# Mutating a nanobody against a Cytophagales RES domain-containing protein

The target is a RES domain-containing protein from Cytophagales: MILFRITLKDYAKTLYAPGVPGRWNRRGELVIYCAENIAVAALENMAHRMGQGGLGGDFACMQIQIPDDVSIQAVSIGSLPPDWGLPSSYAVTQPMGSAWYRNNSALLLKVPAATCPGQFNFVINSMHQDFKRVEIIGTTPFMFDPRFKSIDEELVRISKKPKK

The starting nanobody, numbered sequentially rather than by an antibody scheme: QVQLVESGGGLVQPGGSLRLSCAASGFWKPPPYDNWYRQVPGQGLEWVTSIERRGEMKYADSVKGRFTVSRDNPKSTVSLQMNSLKPEDTGVYYCMAFQFGPDFIFHWGQGTQVTVSS

Here is the predicted structure of the unmutated complex.
Amino acid sequence: MILFRITLKDYAKTLYAPGVPGRWNRRGELVIYCAENIAVAALENMAHRMGQGGLGGDFACMQIQIPDDVSIQAVSIGSLPPDWGLPSSYAVTQPMGSAWYRNNSALLLKVPAATCPGQFNFVINSMHQDFKRVEIIGTTPFMFDPRFKSIDEELVRISKKPKK
Amino acid sequence: QVQLVESGGGLVQPGGSLRLSCAASGFWKPPPYDNWYRQVPGQGLEWVTSIERRGEMKYADSVKGRFTVSRDNPKSTVSLQMNSLKPEDTGVYYCMAFQFGPDFIFHWGQGTQVTVSS
């Protein structure tokens, strides 16, 4: 299957696991977040970068090939607490993802996308034995629509105004 | 059918202690991880502690040094010893467990109320 990751162009050449904490991983856990499609990848970047001037970068969309016979574990959305998707809820989901990562029996964790209900993200365990079979098969330039970039810039200007 | 049942909640004064227990049944083998979460009034659900089958323990910063998690695999129980309790520890405490399988399903108890108040 093909997964998608939008990142700054300079970081799109390798599958780098930064070890920074995310919704499904604790600090130091070497994972890579991918989306099931480009639209979800774009929404994830907007959610992470908007309001901080982050949409103006030189991005690339990575196409990441996953072999069809790899192990996948899927988080059951019905077993998650109702507010799991809030930006403040990382402490709720991190232990769940850490359990998958430390057990290391599956290459992928399939998770619901907090930004897009009904869609999925995939977390890749870079320490799994099948990680060497994961390939970047292409990259394409990616730019956010200028209307989103304009909104982002306005949000930055508003947040820097002195409060009365 | 998987069930988790918490017990041991109650009213305690600041500085006091409580011991919570979580009894598990219906798992086809012992869960690889057991967890405690709490619902604090006016806040969302927060993670408190985890214990692995092999005994590794992790704690939220807010409870380190005061809370101790333990696991009795033969009895399928997990315990949480809570010492030096503070009013901010007030909440409903839930145990959560899972097994690795094709679906990653999280099982929750019904919760037990802990109230720290003078």
């Amino acid at each position: 299957m093909i997964l998608f990751r939008i990142t700054l162009k300079d970081y799109a050449k390798t599958l780098y696991a930064p070890g920074v904490p995310g919704r499904w991983n604790r600090r130091g856990e070497l994972v890579i977040y991918c989306a099931e499609n480009i639209a979800v990848a774009a929404l994830e970047n907007m959610a992470h970068r908007m309001g901080q001037g982050g949409l103006g970068g030189d991005f690339a969309c990575m196409q990441i090939q996953i072999p069809d016979d790899v192990s996948i574990q899927a988080v059951s959305i019905g077993s998650l607490p109702p507010d799991w998707g809030l930006p403040s809820s990382y402490a709720v989901t991190q232990p769940m993802g850490s359990a998958w990562y430390r057990n290391n029996s599956a290459l992928l964790l399939k998770v619901p996308a907090a930004t897009c209900p009904g869609q999925f993200n995939f977390v890749i365990n870079s320490m799994h034995q099948d990680f060497k079979r994961v390939e970047i098969i292409g990259t394409t330039p990616f730019m956010f629509d200028p209307r989103f970039k304009s909104i982002d810039e306005e949000l930055v200007r508003i947040s820097k105004k002195p409060k009365k | 059918q998987v069930q988790l049942v918490e017990s041991g909640g109650g009213l305690v004064q600041p500085g006091g202690s409580l011991r919570l227990s979580c009894a598990a049944s219906g798992f086809w083998k012992p869960p690889p991880y057991d967890n405690w979460y709490r619902q604090v009034p006016g806040q969302g659900l927060e993670w408190v502690t985890s214990i692995e089958r092999r005994g590794e323990m992790k704690y939220a910063d807010s409870v380190k040094g005061r809370f101790t998690v333990s696991r009795d695999n033969p009895k399928s129980t997990v315990s949480l010893q809570m010492n030096s309790l503070k009013p901010e520890d007030t909440g409903v405490y839930y145990c959560m467990a899972f097994q690795f399988g094709p679906d990653f399903i999280f099982h929750w108890g019904q919760g037990t109320q802990v109230t720290v108040s003078s």

All structures and binding changes here are computational predictions, not experimental observations.

## I105→T

The binder's I105, in CDR3, only grazes target S76 and S79. According to the prediction, I105→T makes the binder much worse at holding the target. The candidate cannot be placed reliably, a loss that such light contacts do not explain.

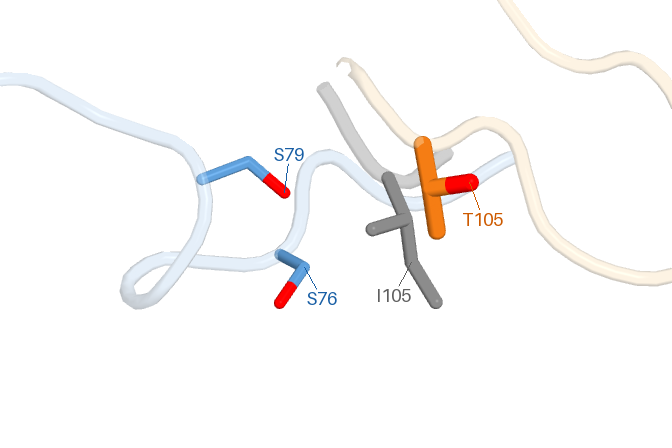
I105→T beside target S76 and S79, with the old side chain gray, the new one orange and target residues blue. In every panel, a dashed line is a polar contact in that particular model; the text follows the consensus of the predictions, so the two can differ.

## S50→L/F104→L

In CDR2, S50 brushes target R26 and P95. In CDR3, F104 rests against target V75 and L109 and forms backbone hydrogen bonds with A74 and S76. This candidate is expected to bind on par with the incumbent, so the starting design stays.

L50 only skims target R26, and the binder's L45 gains a backbone hydrogen bond to target D83. L104 loses the ring's packing but keeps the backbone bonds, suggesting that the ring is dispensable.

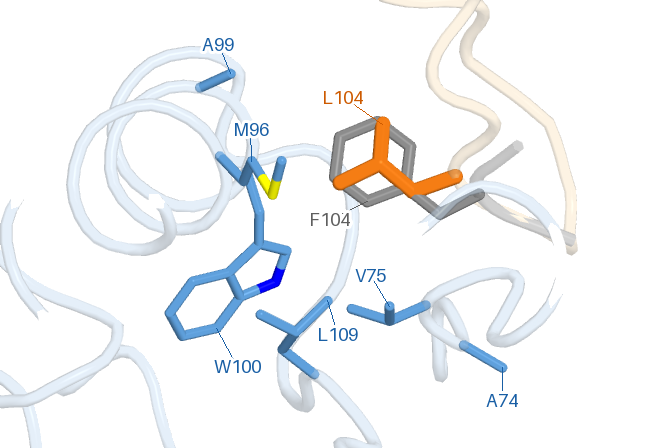
F104→L among target A74, V75, W100 and L109.

## F106→W

F106, in CDR3, nestles against target S79, L80 and M96, with its backbone hydrogen-bonded to S79. The mutation is predicted to compromise affinity severely. No dependable binding pose emerges, perhaps because tryptophan's double ring is too large for this mostly hydrophobic patch.

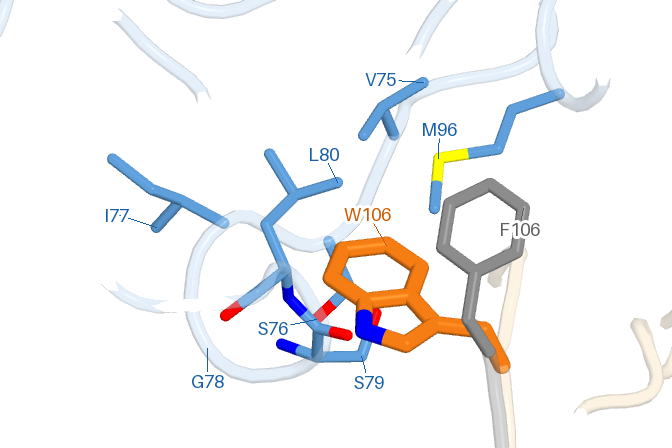
F106→W laid onto the incumbent's pose, near target V75, S79, L80 and M96.

## E56→L/F106→S

The binder's E56, in CDR2, forms a salt bridge with target R102, while F106 covers the patch around target L80 and M96. Under E56→L/F106→S, computed affinity falls sharply. The complex cannot be modelled with confidence. A charge pair and a hydrophobic ring disappear together, and either loss could be responsible.

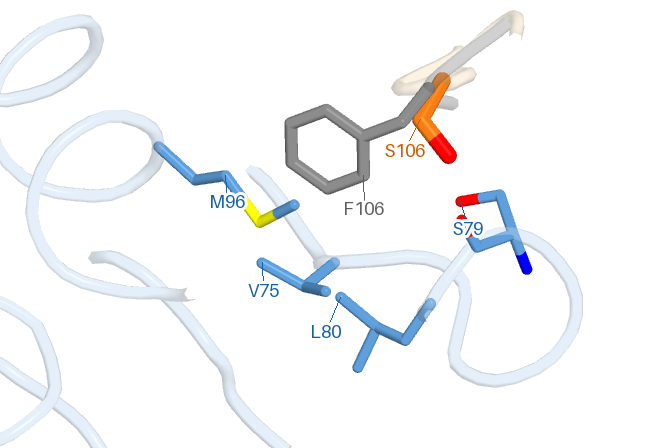
F106→S laid onto the incumbent's pose, near target V75, S79, L80 and M96.

## P102→E/F104→I

P102, in CDR3, lightly touches target I72, Q73 and A74, and F104 lies against target V75 and L109. Set against the incumbent, this candidate is expected to bind far more tightly, and both mutations carry forward.

E102 makes a backbone hydrogen bond with target A74. I104 keeps the backbone bonds to target A74 and S76 and now leans on Q73 and W100. Removing proline frees a backbone NH, and isoleucine favors extended conformations, so CDR3 may pair better with the target's strand. Neither mutation can take the credit alone.

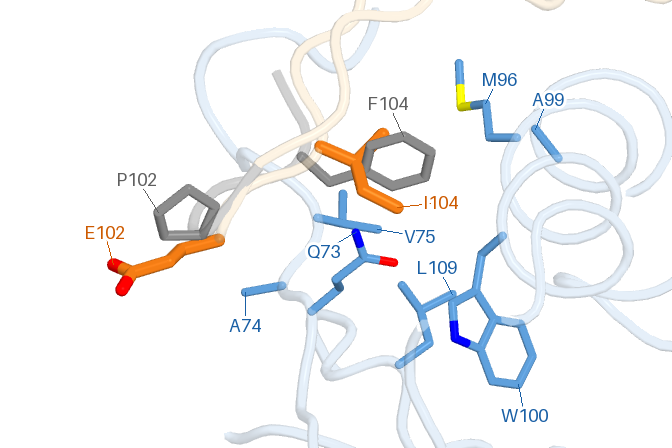
P102→E/F104→I with target Q73, A74, V75, W100 and L109.

## F100→M

The binder's F100, in CDR3, sits against A99 and N103 on a target helix. In silico, F100→M should lower affinity substantially.

M100 reaches target A99 and W100, but framework W47 loses target R26 and P95, and framework Y37 moves its hydrogen bond from target V92 to A91. The rigid ring may hold the binder's orientation better than flexible methionine does.

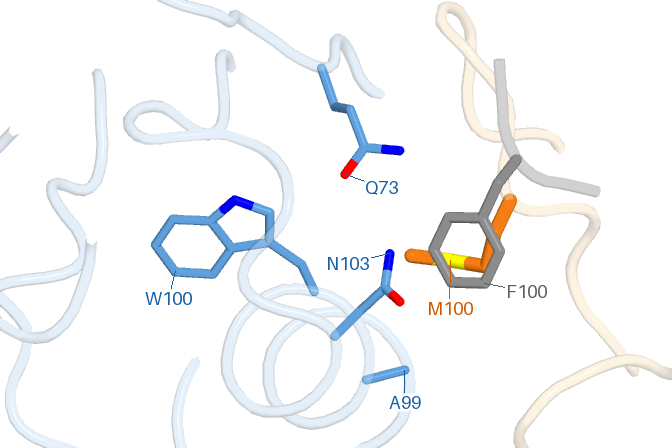
F100→M beside target Q73, A99, W100 and N103.

## G101→E/I105→F

In CDR3, the backbone of G101 hydrogen-bonds to target Q73, and I105 skims target S76 and S79. The prediction is that this pair leaves the binder much less able to hold the target.

F105 settles against target S76, but E101 only grazes Q73, and the binder's E102 loses its backbone bond to target A74. Disturbed strand pairing is a plausible cause, from either mutation.

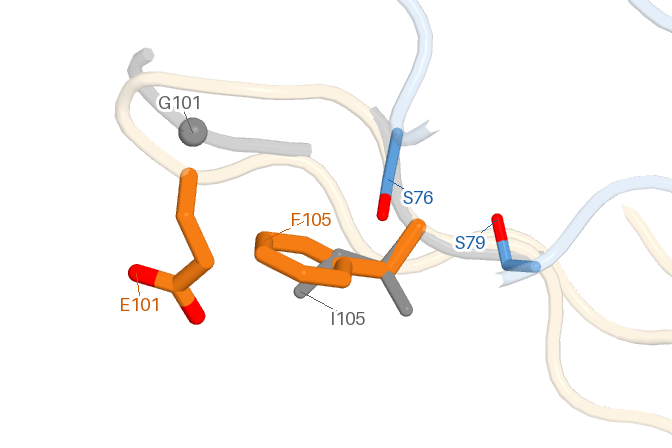
G101→E/I105→F, shown with target S76 and S79.

## I104→Y

The binder's I104 contacts target Q73 and W100 while its backbone pairs with A74 and S76. The tyrosine candidate is predicted to bind more weakly than the incumbent.

Y104 keeps these contacts, reaches target V75 and hydrogen-bonds to the backbone of target M96 and W100. However, the binder's K58, F98 and F106 lose contact with target R26, M96 and V75, respectively. Tyrosine's local gains seem to come at the expense of the wider fit.

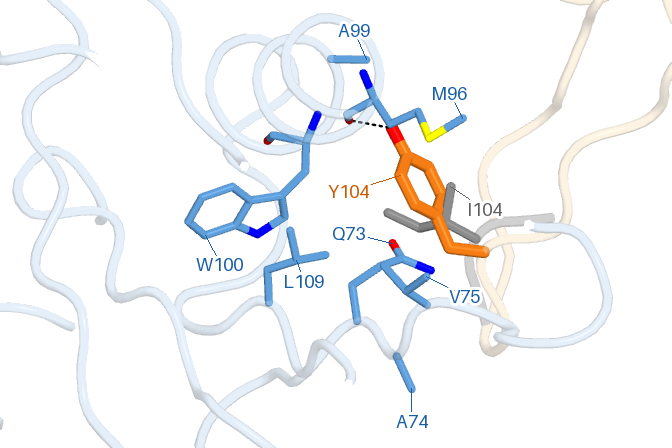
I104→Y among target Q73, V75, M96 and W100.

## F106→I

In the incumbent, F106 spans target V75, S79, L80 and M96. F106→I greatly reduces modelled affinity. The candidate has no reliable pose, which suggests that hydrophobicity alone is insufficient and that the flat ring's shape matters.

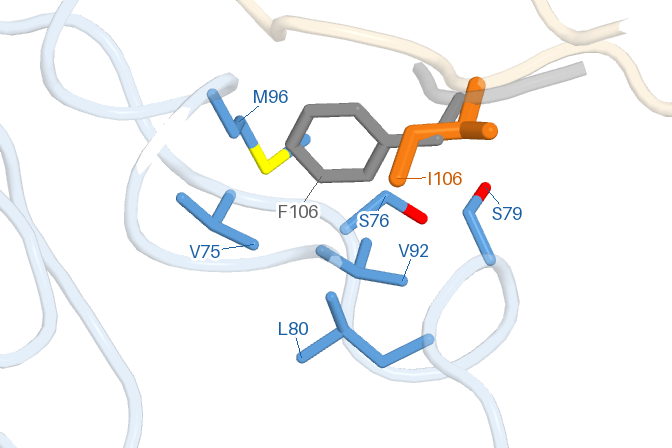
F106→I beside target V75, S79, L80 and M96.

## N35→L

N35, in CDR1, makes only glancing contact with target P95. Under N35→L, predicted affinity goes up, and the candidate becomes the incumbent.

L35 itself still only grazes P95. Elsewhere, the binder's F100 gains packing against target Q73 and W100, while G101's bond to Q73 and some other contacts lapse. The benefit may be indirect, since the local contacts do not explain it.

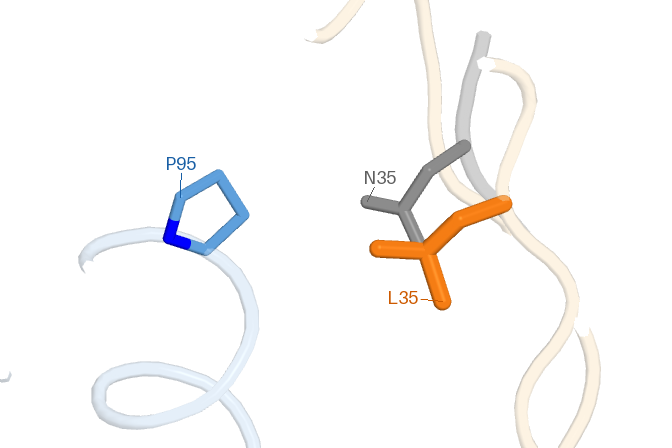
N35→L next to target P95.

## R53→G

R53, in CDR2, hydrogen-bonds to target N103. Candidate and incumbent are expected to bind about equally, so arginine stays. G53 makes no lasting target contact, which suggests that the bond contributes little, as is common when water can substitute for a polar partner.

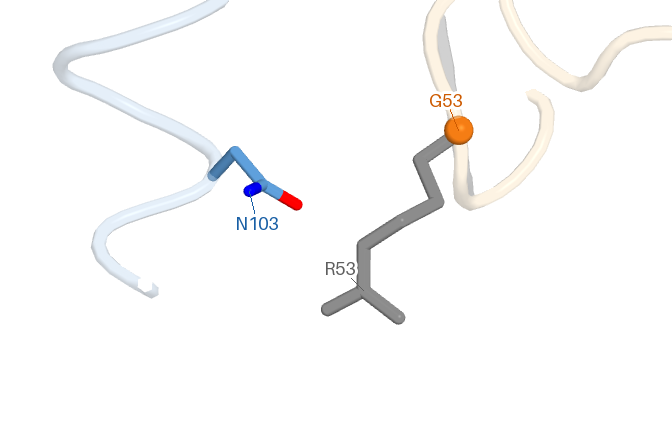
R53→G next to target N103.

## L35→F

The binder's L35 lies just within reach of target P95. In silico, L35→F should raise affinity, and it is carried forward. F35 now packs against P95. Aromatic rings often sit well on proline, though that does not establish this contact as the cause.

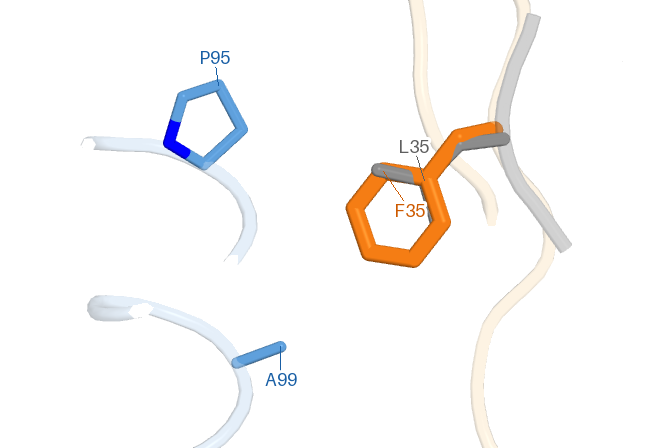
L35→F beside target P95 and A99.

## F35→S

The incumbent's F35 rests on target P95. According to the prediction, serine makes the binder about as good at holding the target, and F35 is retained.

S35 has no steady target contact, so ring packing appears unnecessary here. Neither size nor hydrophobicity explains how asparagine, leucine, phenylalanine and serine compare.

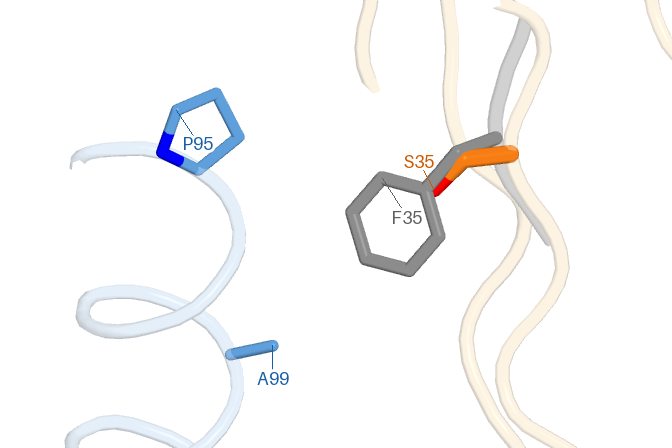
F35→S beside target P95 and A99.

## E56→D/F106→A

The binder's E56 pairs with target R102, and F106 covers target V75, S79, L80 and M96. This candidate is predicted to bind far more weakly than the incumbent.

The shorter D56 loses the salt bridge, and A106 keeps only its contacts with target S79. Framework contacts also shift around target V92. Both side chains probably fall short of their partners, but their effects cannot be separated.

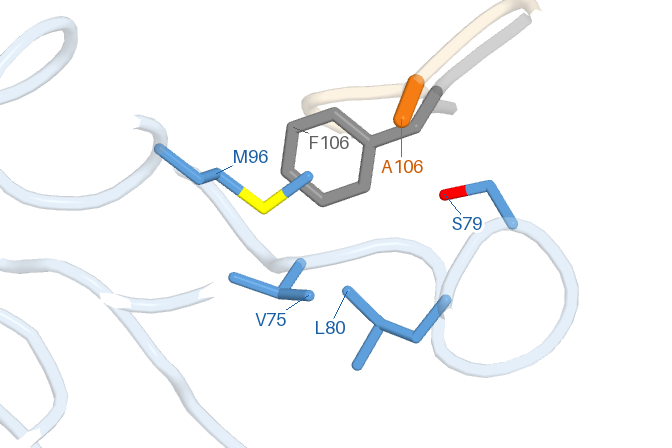
F106→A with target V75, S79, L80 and M96.

## G101→K

In the current incumbent, G101 only brushes target Q73. The mutation is predicted to spare affinity, and glycine stays.

K101 touches Q73 just as lightly, and the binder's Y33 gains a hydrogen bond to target R102. Position 101 can apparently accept a side chain, so the earlier G101→E/I105→F result need not reflect a requirement for glycine.

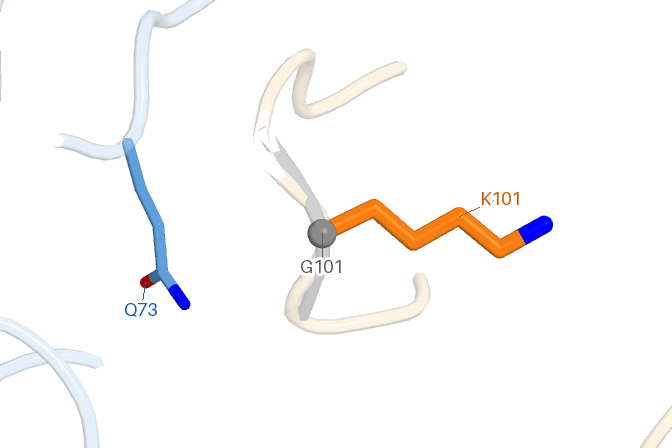
G101→K next to target Q73.

## F100→T/F106→Q

The binder's F100 lies on target A99, W100 and N103, and F106 on target V75, S79, L80 and M96. With both replaced, computed affinity drops steeply. No trustworthy pose remains, plausibly because smaller polar side chains cannot supply the rings' nonpolar surface.

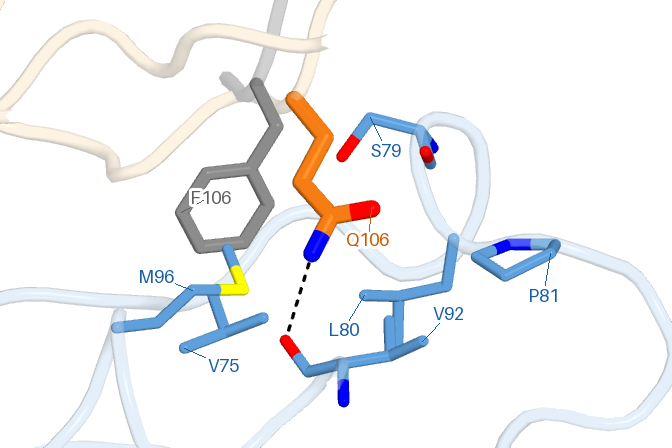
F106→Q among target V75, S79, L80 and M96.

## I104→V/F106→L

The binder's I104 touches target Q73 and pairs with the backbone of A74 and S76, while F106 fills the neighboring hydrophobic patch. Compared with the incumbent, this candidate is expected to bind much more weakly.

V104 keeps only the bond to target A74, and L106 touches only target S79 and M96. The binder's E102 also loses its bond to A74. Together, these conservative mutations appear to loosen both packing and strand pairing.

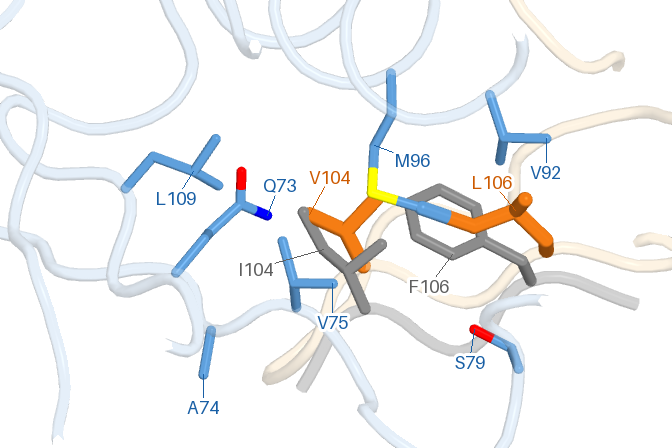
I104→V/F106→L with target Q73, A74, V75, S79 and M96.

## What the target wants from a binder

The best design carries N35→F/P102→E/F104→I and is predicted to bind far better than the starting nanobody.

Its sequence: QVQLVESGGGLVQPGGSLRLSCAASGFWKPPPYDFWYRQVPGQGLEWVTSIERRGEMKYADSVKGRFTVSRDNPKSTVSLQMNSLKPEDTGVYYCMAFQFGEDIIFHWGQGTQVTVSS

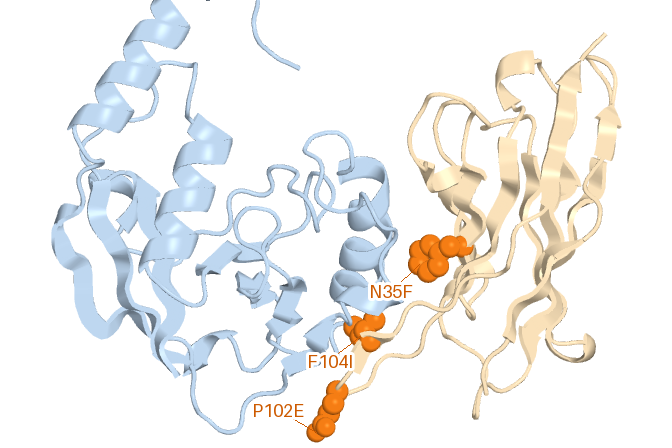
The final complex, with the target pale blue, the binder pale orange and the side chains changed by N35→F/P102→E/F104→I as orange spheres.

The predictions most clearly favor phenylalanine at binder position 106, against target V75, S79, L80 and M96, and at 100, against target A99, W100 and N103. Every candidate that replaces either ring fares much worse, even with another hydrophobic residue. They also favor a CDR3 backbone paired with target A74 and S76, which E102 and I104 together support.

Around this core, the binder's Y37, L45, W47 and W108 offer nonpolar surface to target P81, V92, P95 and M96, and its acidic E52 and E56 pair with target R102, though none is mutated alone. Position 35 does best with phenylalanine or serine, and R53→G and G101→K are tolerated. The predictions argue against tyrosine at 104, threonine at 105, and mutations that gain a local contact while disturbing the backbone pairing or nearby packing.